# Designing a nanobody against a plasmid stabilization protein

The target is a plasmid stabilization protein from Pseudomonadota: MRHFFSAEALSDLQRLHDFIAQENPAAASHVARELLDGISGLRRFPRMGKRVVIAPEQQAPDEIRDWLTGNYIVRYLILDDRIIILRIWHGKEDRG

The starting nanobody is: EVKLVESGGGLVQPGGSLRLSCAASGSILRFTLMGWYRQTPGKQRDLVADILLNGETYYGDSVKGRFTISRDNTKNTVYLQMNSLKPEDTAVYYCYGLTPSIRGYWGQGTQVTVSS

The predicted pose of the binder on its target:
């Protein structure tokens, strides 16, 4: 199973990195590595994240899940034999 | 509200080609991904191909090497070029788009029939 980042998820990753790096560049690098390693783990166990309840009118093409790793939340779509990373937040952020 | 309208379906002989088009009523840049699903009676909808906003493409195993998905952002249209068609490709083909807010849009479907 392969994984891909949406443009939004890449932007989220950059935002999170920049926010941490203002205070601690080494911590920012560590967090990025931890997230990428955890996302690689989703490829082996794609349903380990918690299913996100999607309103029927949203007509999602397949299941969407949130996976929590450390203080971060990774929202992803499982599609056929792929995972598409949709968004990444810090647990204290407002997930809009 | 965006609408997706498929065209280009029809009857074709085995080994033939068809090109499906999916025209959006607005900008397709709003979609994180767009793609094609197909469905035969009594079966679940199968993913055929999709394309991410960044241009990365994906193909189901049964169509890889025979089908090509592409996107024209200026025409707000996604295409599916289908070559070397087989009877098992017979289905209703649906266009699909997903927004970053996790809202899906489905077209009405277009019939593709591959038969002698």
């Amino acid at each position: 199973m392969r994984h891909f980042f949406s443009a939004e998820a890449l932007s989220d990753l950059q935002r999170l990195h920049d926010f941490i790096a203002q205070e601690n560049p080494a911590a920012a690098s560590h967090v990025a590595r931890e997230l990428l390693d955890g996302i690689s783990g989703l490829r082996r166990f794609p349903r380990m994240g918690k299913r996100v309840v999607i309103a029927p009118e949203q007509q999602a093409p397949d299941e969407i899940r949130d996976w929590l790793t450390g203080n971060y939340i990774v929202r992803y779509l499982i599609l056929d034999d792929r995972i598409i990373i949709l968004r990444i937040w810090h647990g204290k952020e407002d997930r809009g | 509200e965006v609408k997706l309208v498929e065209s280009g379906g029809g009857l074709v002989q085995p080994g033939g080609s068809l090109r499906l088009s999916c025209a959006a009523s607005g900008s397709i840049l709003r979609f994180t991904l767009m793609g094609w699903y197909r469905q035969t009676p009594g079966k679940q909808r199968d993913l055929v191909a999709d394309i991410l906003l960044n241009g990365e493409t994906y193909y189901g195993d049964s169509v890889k090497g025979r089908f090509t998905i592409s996107r024209d952002n200026t025409k707000n249209t996604v295409y599916l070029q289908m070559n070397s068609l087989k009877p098992e490709d017979t289905a209703v083909y649906y266009c699909y788009g997903l927004t970053p807010s996790i809202r899906g849009y489905w077209g009405q479907g277009t019939q593709v029939t591959v038969s002698s």

The nanobody's CDR2 loop lies against target strand residues F4 and R82 and the acidic loop pair D80 and D81, while CDR1 touches target S6. CDR3 and framework W106 follow the target loop from Q58 to P61, and CDR3 also reaches target E8 and a patch formed by I54, I64, R75 and L86. Numbering is sequential along each chain, without an antibody scheme.

All structures and changes in binding described here come from computation, not experiment. Each mutant is made from, and compared with, the best design so far, called the template.

## 1. D50→R

Binder D50, in CDR2, forms a salt bridge with target R82. Reversing its charge is predicted to weaken binding. The mutant cannot be placed reliably, but the likely cause is that an attraction to R82 becomes a repulsion.

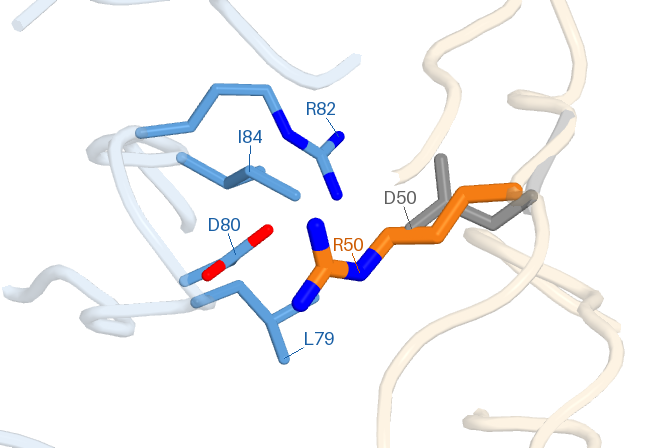
D50→R laid onto the template's pose, with the old side chain gray, the new one orange and target L79, D80, R82 and I84 blue. Here and below, any dashes link polar atoms that lie close in one sampled model; the discussion ignores those that don't recur across predictions.

## 2. G104→D

In CDR3, G104 makes a backbone-to-backbone hydrogen bond with target Q58. Aspartate here is predicted to be severely damaging. No dependable pose emerges, though a charge may be poorly suited to the nearby nonpolar target residues A60 and P61.

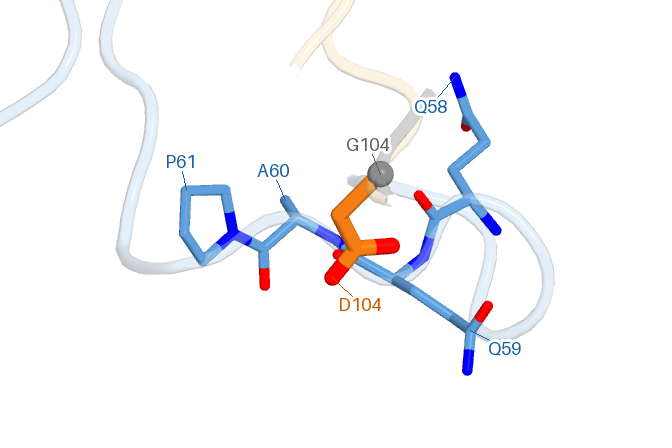
G104→D laid onto the template's pose, beside target Q58, Q59, A60 and P61.

## 3. Y96→F

Binder Y96, in CDR3, rests against target P61. Removing its hydroxyl is predicted to strengthen binding, and this mutant becomes the template. F96 keeps the proline contact, while binder Y58 loses touch with target D81. A less polar ring plausibly suits the proline better.

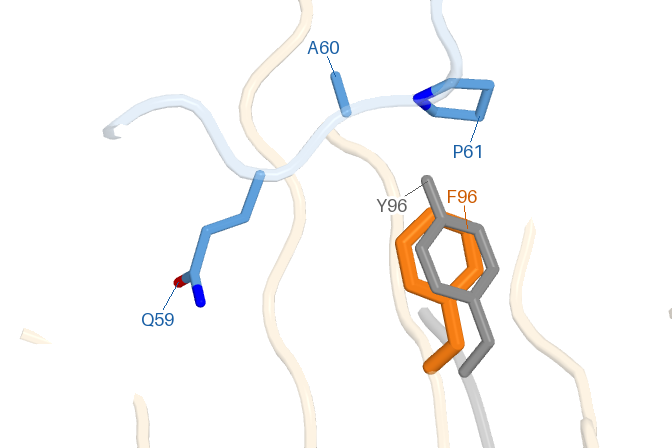
Y96→F with target Q59, A60 and P61.

## 4. P100→Y

P100 of CDR3 lies against E8 in a target helix. Tyrosine is predicted to diminish binding. The resulting pose is uncertain. Proline restricts the backbone, so its removal may loosen a useful loop shape.

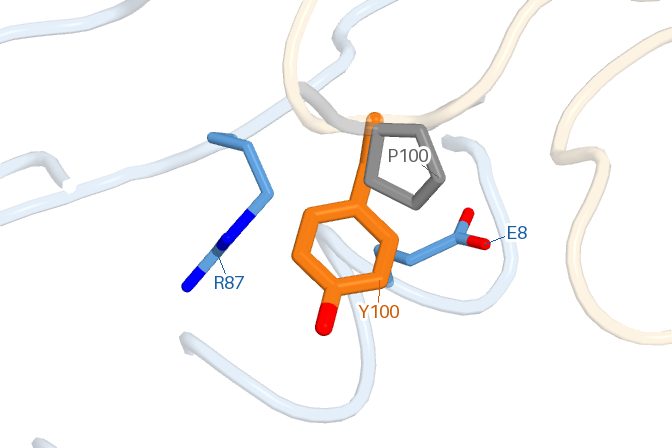
P100→Y near target E8 and R87.

## 5. L53→I

Binder L53, in CDR2, only grazes target A7 and E8. Its isomer isoleucine is predicted to destabilize the complex. I53 does settle against A7, so the contacts do not explain the loss.

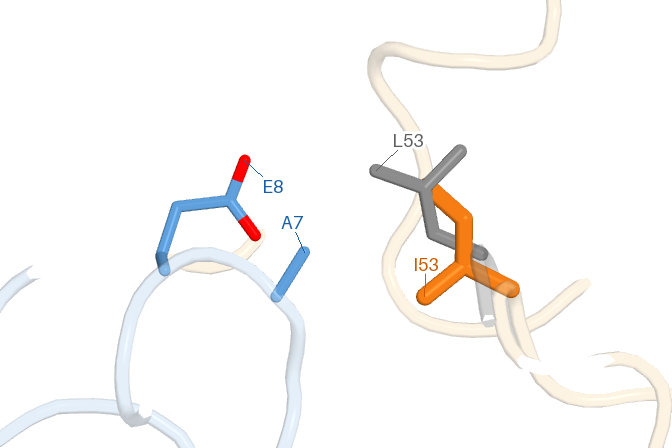
L53→I beside target A7 and E8.

## 6. T32→R

In the current template, T32 of CDR1 hydrogen-bonds to target E8. Arginine is predicted to weaken binding sharply. Although its charge could complement E8, no convincing pose results. The long, charged side chain may fit badly where a short, neutral one served.

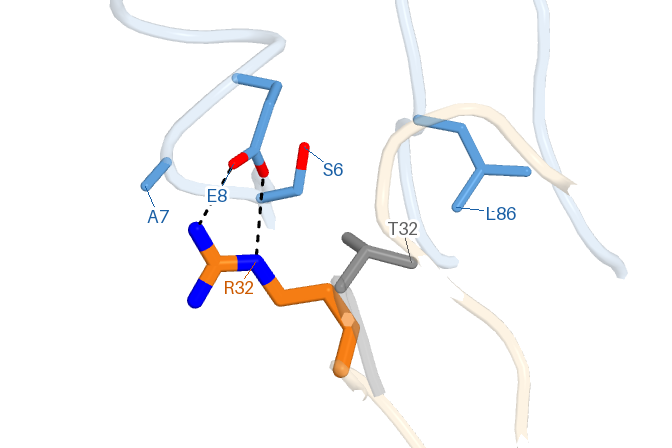
T32→R with target S6, A7, E8 and L86.

## 7. S101→I + G104→S

Both CDR3 residues meet target Q58, S101 lightly and G104 through its backbone hydrogen bond. Together the mutations are predicted to diminish binding greatly. They might disturb the loop's fit along Q58, but the pose is unreliable and neither can be blamed individually.

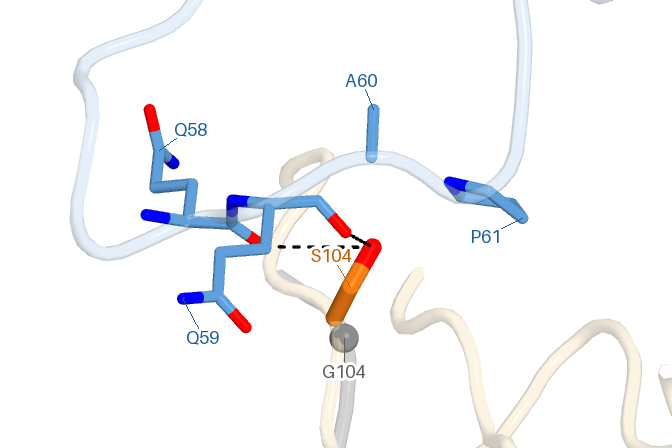
G104→S beside target Q58, Q59, A60 and P61.

## 8. L98→G

Binder L98, in CDR3, contacts target A60 in this template. Removing its side chain is predicted to be highly damaging. The mutant's placement is unclear, but glycine probably costs both nonpolar contact and loop rigidity.

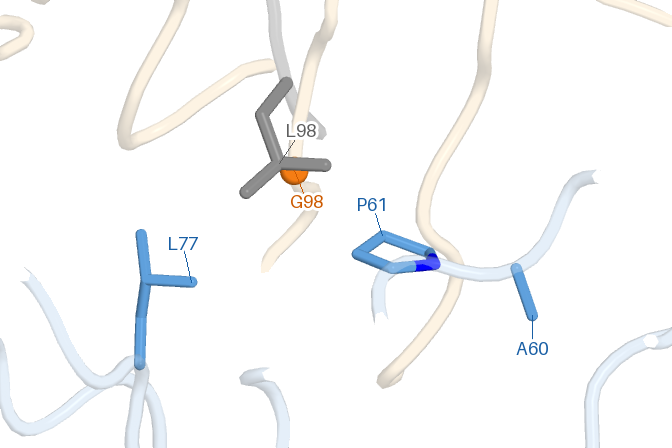
L98→G with target A60, P61 and L77.

## 9. D50→Q

This mutation puts a neutral amide in place of binder D50, the partner of target R82. It is predicted to destabilize the complex severely. There is no trustworthy pose, but since glutamine and arginine both fare badly, the negative charge itself appears to matter.

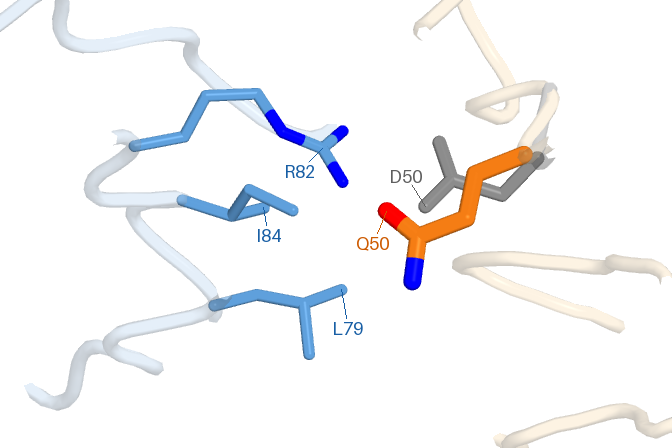
D50→Q laid onto the template's pose, near target L79, R82 and I84.

## 10. G104→W

Binder G104, bonded through its backbone to target Q58, now receives the largest side chain. Tryptophan is predicted to boost binding greatly, giving a new template that also carries F96.

W104 keeps a backbone hydrogen bond to Q58 and covers target A60, P61 and L77. Binder L33 gains contact with target I84, binder Y37 meets P61, and binder W106 bonds to the Q58 backbone. In exchange, binder F96 leaves P61 and binder I102 loses its bond to Q58. The broad ring probably buries a nonpolar surface that glycine, aspartate and serine cannot cover.

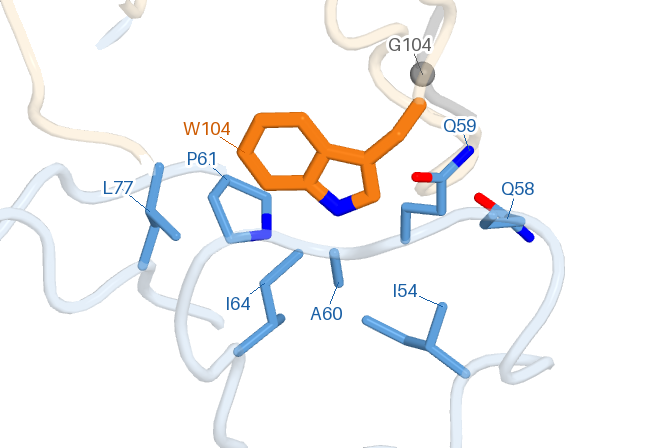
G104→W among target I54, Q58, A60, P61, I64 and L77.

## 11. T32→D

Binder T32 still hydrogen-bonds to target E8. An aspartate is predicted to weaken binding markedly. D32 touches target S6 and lacks the E8 bond, while binder I102 trades target I54 for L86. Repulsion between D32 and E8 is a likely cause.

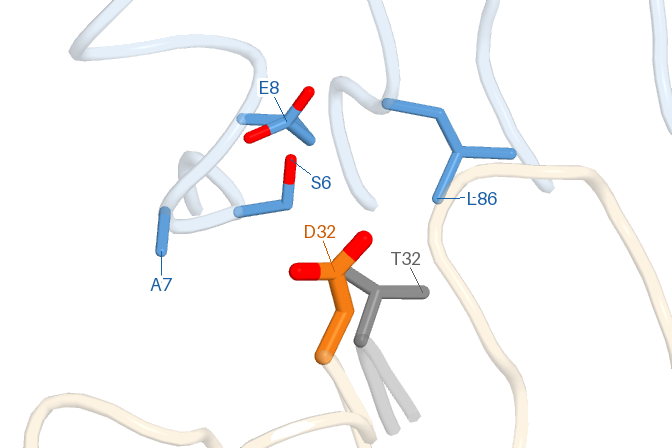
T32→D with target S6, A7, E8 and L86.

## 12. N54→L + I102→L

N54 of CDR2 brushes target F5, and I102 of CDR3 sits against target I54, I64 and R75. The pair of leucines is predicted to be advantageous, and both join the template.

Binder L54 rests on target A7, and L102 keeps its predecessor's partners. Binder Y58 adds contact with target F4, as does binder W104 with target Q58. Better nonpolar packing may explain the gain, but the two contributions cannot be separated.

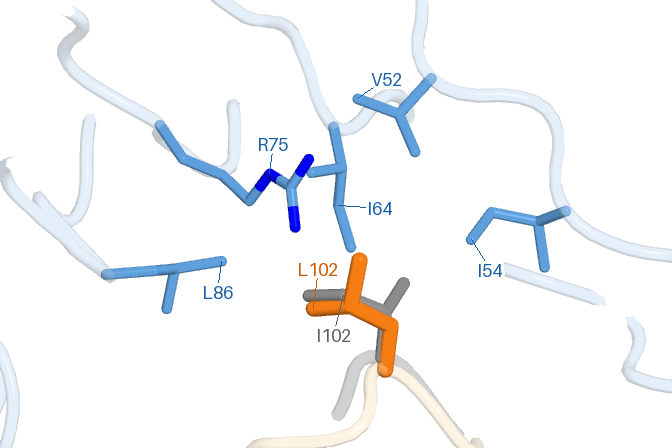
I102→L among target V52, I54, I64, R75 and L86.

## 13. Y58→R + R103→I

Y58 of CDR2 lies against target F4, D80 and R82 and hydrogen-bonds to D80, while R103 of CDR3 skims target Q58. This double mutation is predicted to diminish binding sharply.

Binder I103 remains peripheral. Binder R58 loses D80 and brings positive charge close to target R82, while binder D61 approaches the similarly charged target D81. These repulsions could explain the loss, although neither mutation is tested alone.

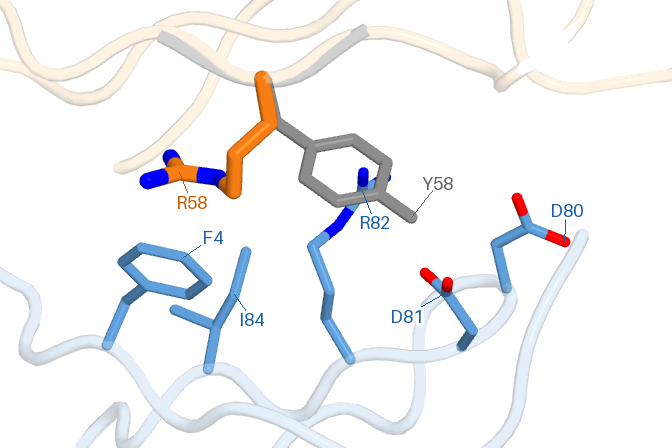
Y58→R with target F4, D80, D81, R82 and I84.

## 14. L33→F

L33 of CDR1 touches target I84. Enlarging it to phenylalanine is predicted to be damaging. F33 reaches target L77 and L79 as well as I84, but binder L52 and Y58 lose target F4, and binder L47 loses target D80. The ring seems to gain its own contacts at the expense of the surrounding fit.

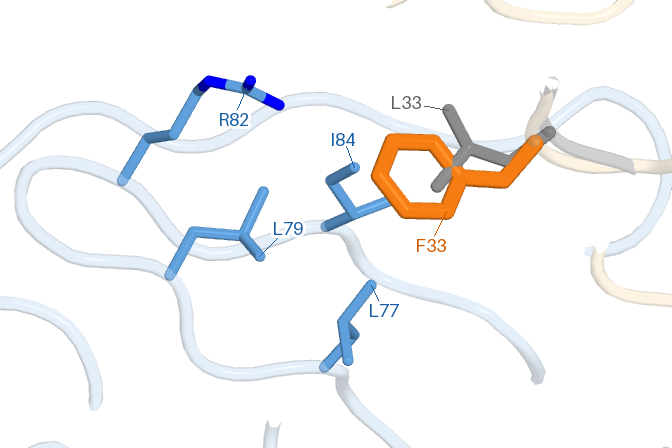
L33→F beside target L77, L79, R82 and I84.

## 15. D50→R + L53→V

Binder D50 pairs with target R82, and binder L53 now rests on target A7. Changing both is predicted to destabilize the complex greatly.

R50 forms a salt bridge with target D62 and touches target L79, binder E56 takes over R82, and V53 scarcely reaches A7. Binder L33 and L47 lose their contacts with target I84, L79 and D80. The replacement salt bridges apparently cannot make up for the original pairing and packing.

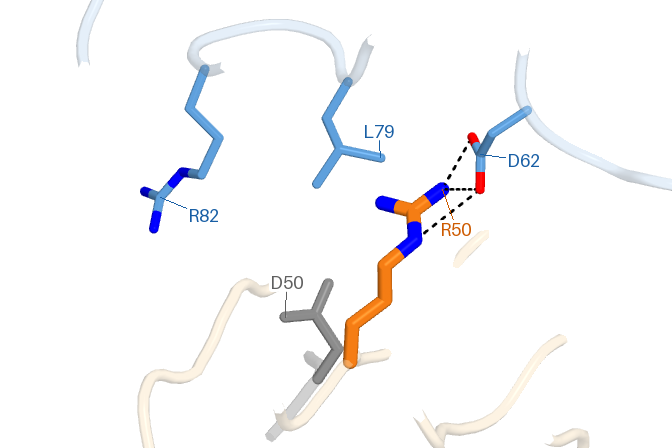
D50→R with target D62, L79 and R82.

## 16. L53→V

Here binder L53, against target A7, is shortened on its own. Valine is predicted to be tolerated, with no clear change, so the template keeps leucine. V53 makes only a glancing contact with A7, suggesting that this packing contributes little. It also points to D50→R as the main source of the previous mutant's loss.

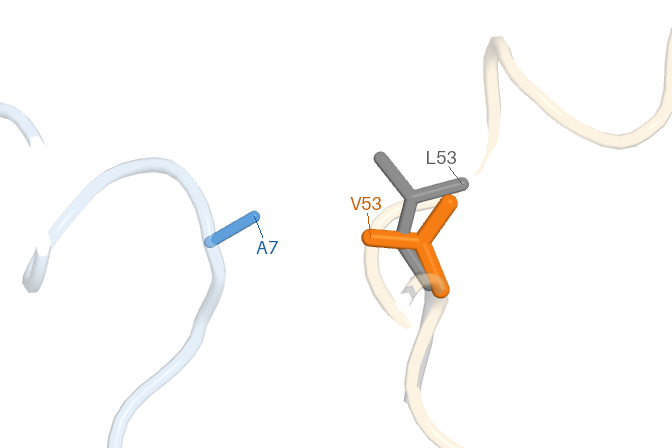
L53→V beside target A7.

## 17. Y58→I + R103→S

Binder Y58 contacts target F4, D80 and R82, whereas binder R103 hardly reaches target Q58. These substitutions are predicted to weaken binding severely.

I58 touches target F4, R82 and I84 but loses the hydrogen bond to D80, and S103 stays marginal. The salt bridge from binder D50 to R82 also disappears. Those lost polar interactions probably matter, though a role for position 103 cannot be excluded.

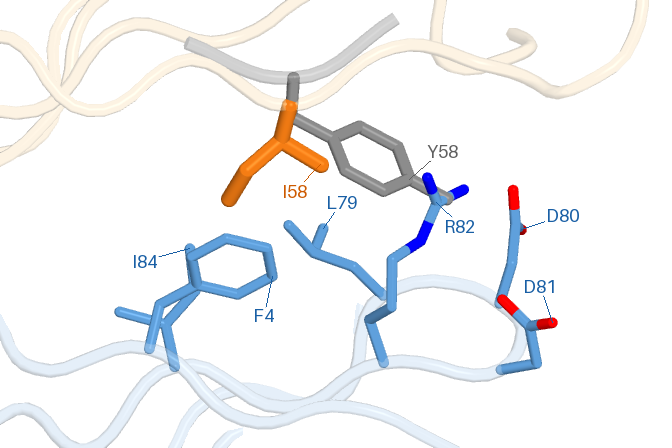
Y58→I among target F4, L79, D80, D81, R82 and I84.

## 18. T32→Y

An aromatic ring replaces binder T32, the hydrogen-bond partner of target E8. Binding is predicted to stay about the same, and the template retains threonine.

Y32 lies against target S6, E8, L86 and R87 without the hydrogen bond, while binder P100 loses E8 and binder L52 trades target F4 for I84. Gains and losses seem to cancel. Since a large residue fits, charge may explain the arginine and aspartate results better than size does.

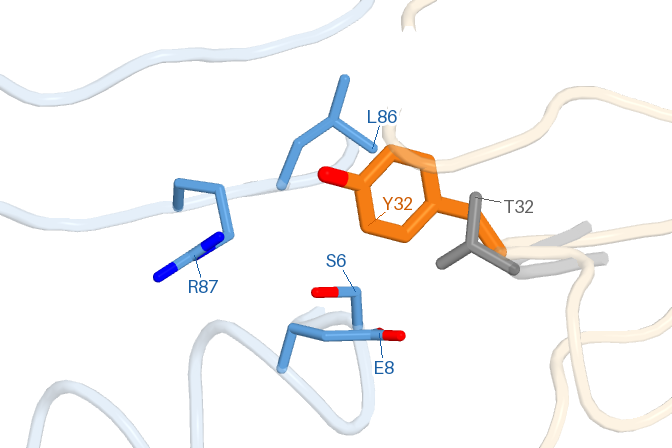
T32→Y with target S6, E8, L86 and R87.

## 19. Y58→D

Binder Y58, which spans target F4, D80 and R82, is now changed alone. Aspartate is predicted to diminish binding. D58 forms salt bridges with target R2 and R82, but gives up F4 and D80, and both it and binder D61 sit near the acidic target D81. This patch of mixed charges probably suits a neutral, hydrogen-bonding ring better than either charge.

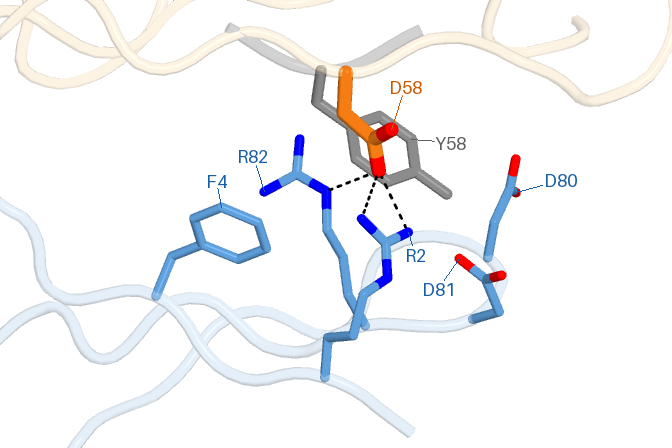
Y58→D near target R2, F4, D80, D81 and R82.

## The final design

The best design is mutant 12, carrying N54→L + Y96→F + I102→L + G104→W, and it is predicted to bind far more strongly than the starting nanobody.

Its sequence is: EVKLVESGGGLVQPGGSLRLSCAASGSILRFTLMGWYRQTPGKQRDLVADILLLGETYYGDSVKGRFTISRDNTKNTVYLQMNSLKPEDTAVYYCFGLTPSLRWYWGQGTQVTVSS

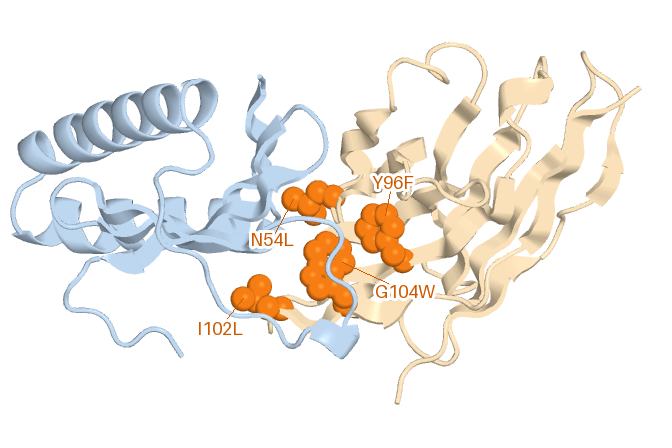
The final complex, with the target pale blue, the binder pale orange and the side chains that differ from the start as orange spheres.

## What this target wants

The predictions favor a large aromatic side chain at binder position 104, covering target A60, P61 and L77 while keeping a backbone hydrogen bond to Q58. Binder Y37 and W106 engage the same target loop. Elsewhere in CDR3, they favor phenylalanine at 96, leucine at 98 and proline at 100. Leucines at binder 54 and 102 are favored as a pair, the first facing target A7 and the second target I54, I64 and R75.

Around target R82, the predictions favor an acidic residue at binder 50 and tyrosine at binder 58, which joins ring packing on target F4 with a hydrogen bond to D80. Near target E8, binder 32 does best with a neutral threonine or tyrosine.

They disfavor removing the negative charge at binder 50, placing a charge at 32 or 58, putting aspartate at 104, stripping the side chain from 98, and using phenylalanine at 33 or isoleucine at 53. A new contact or salt bridge is expected to help only when it outweighs the interactions it displaces.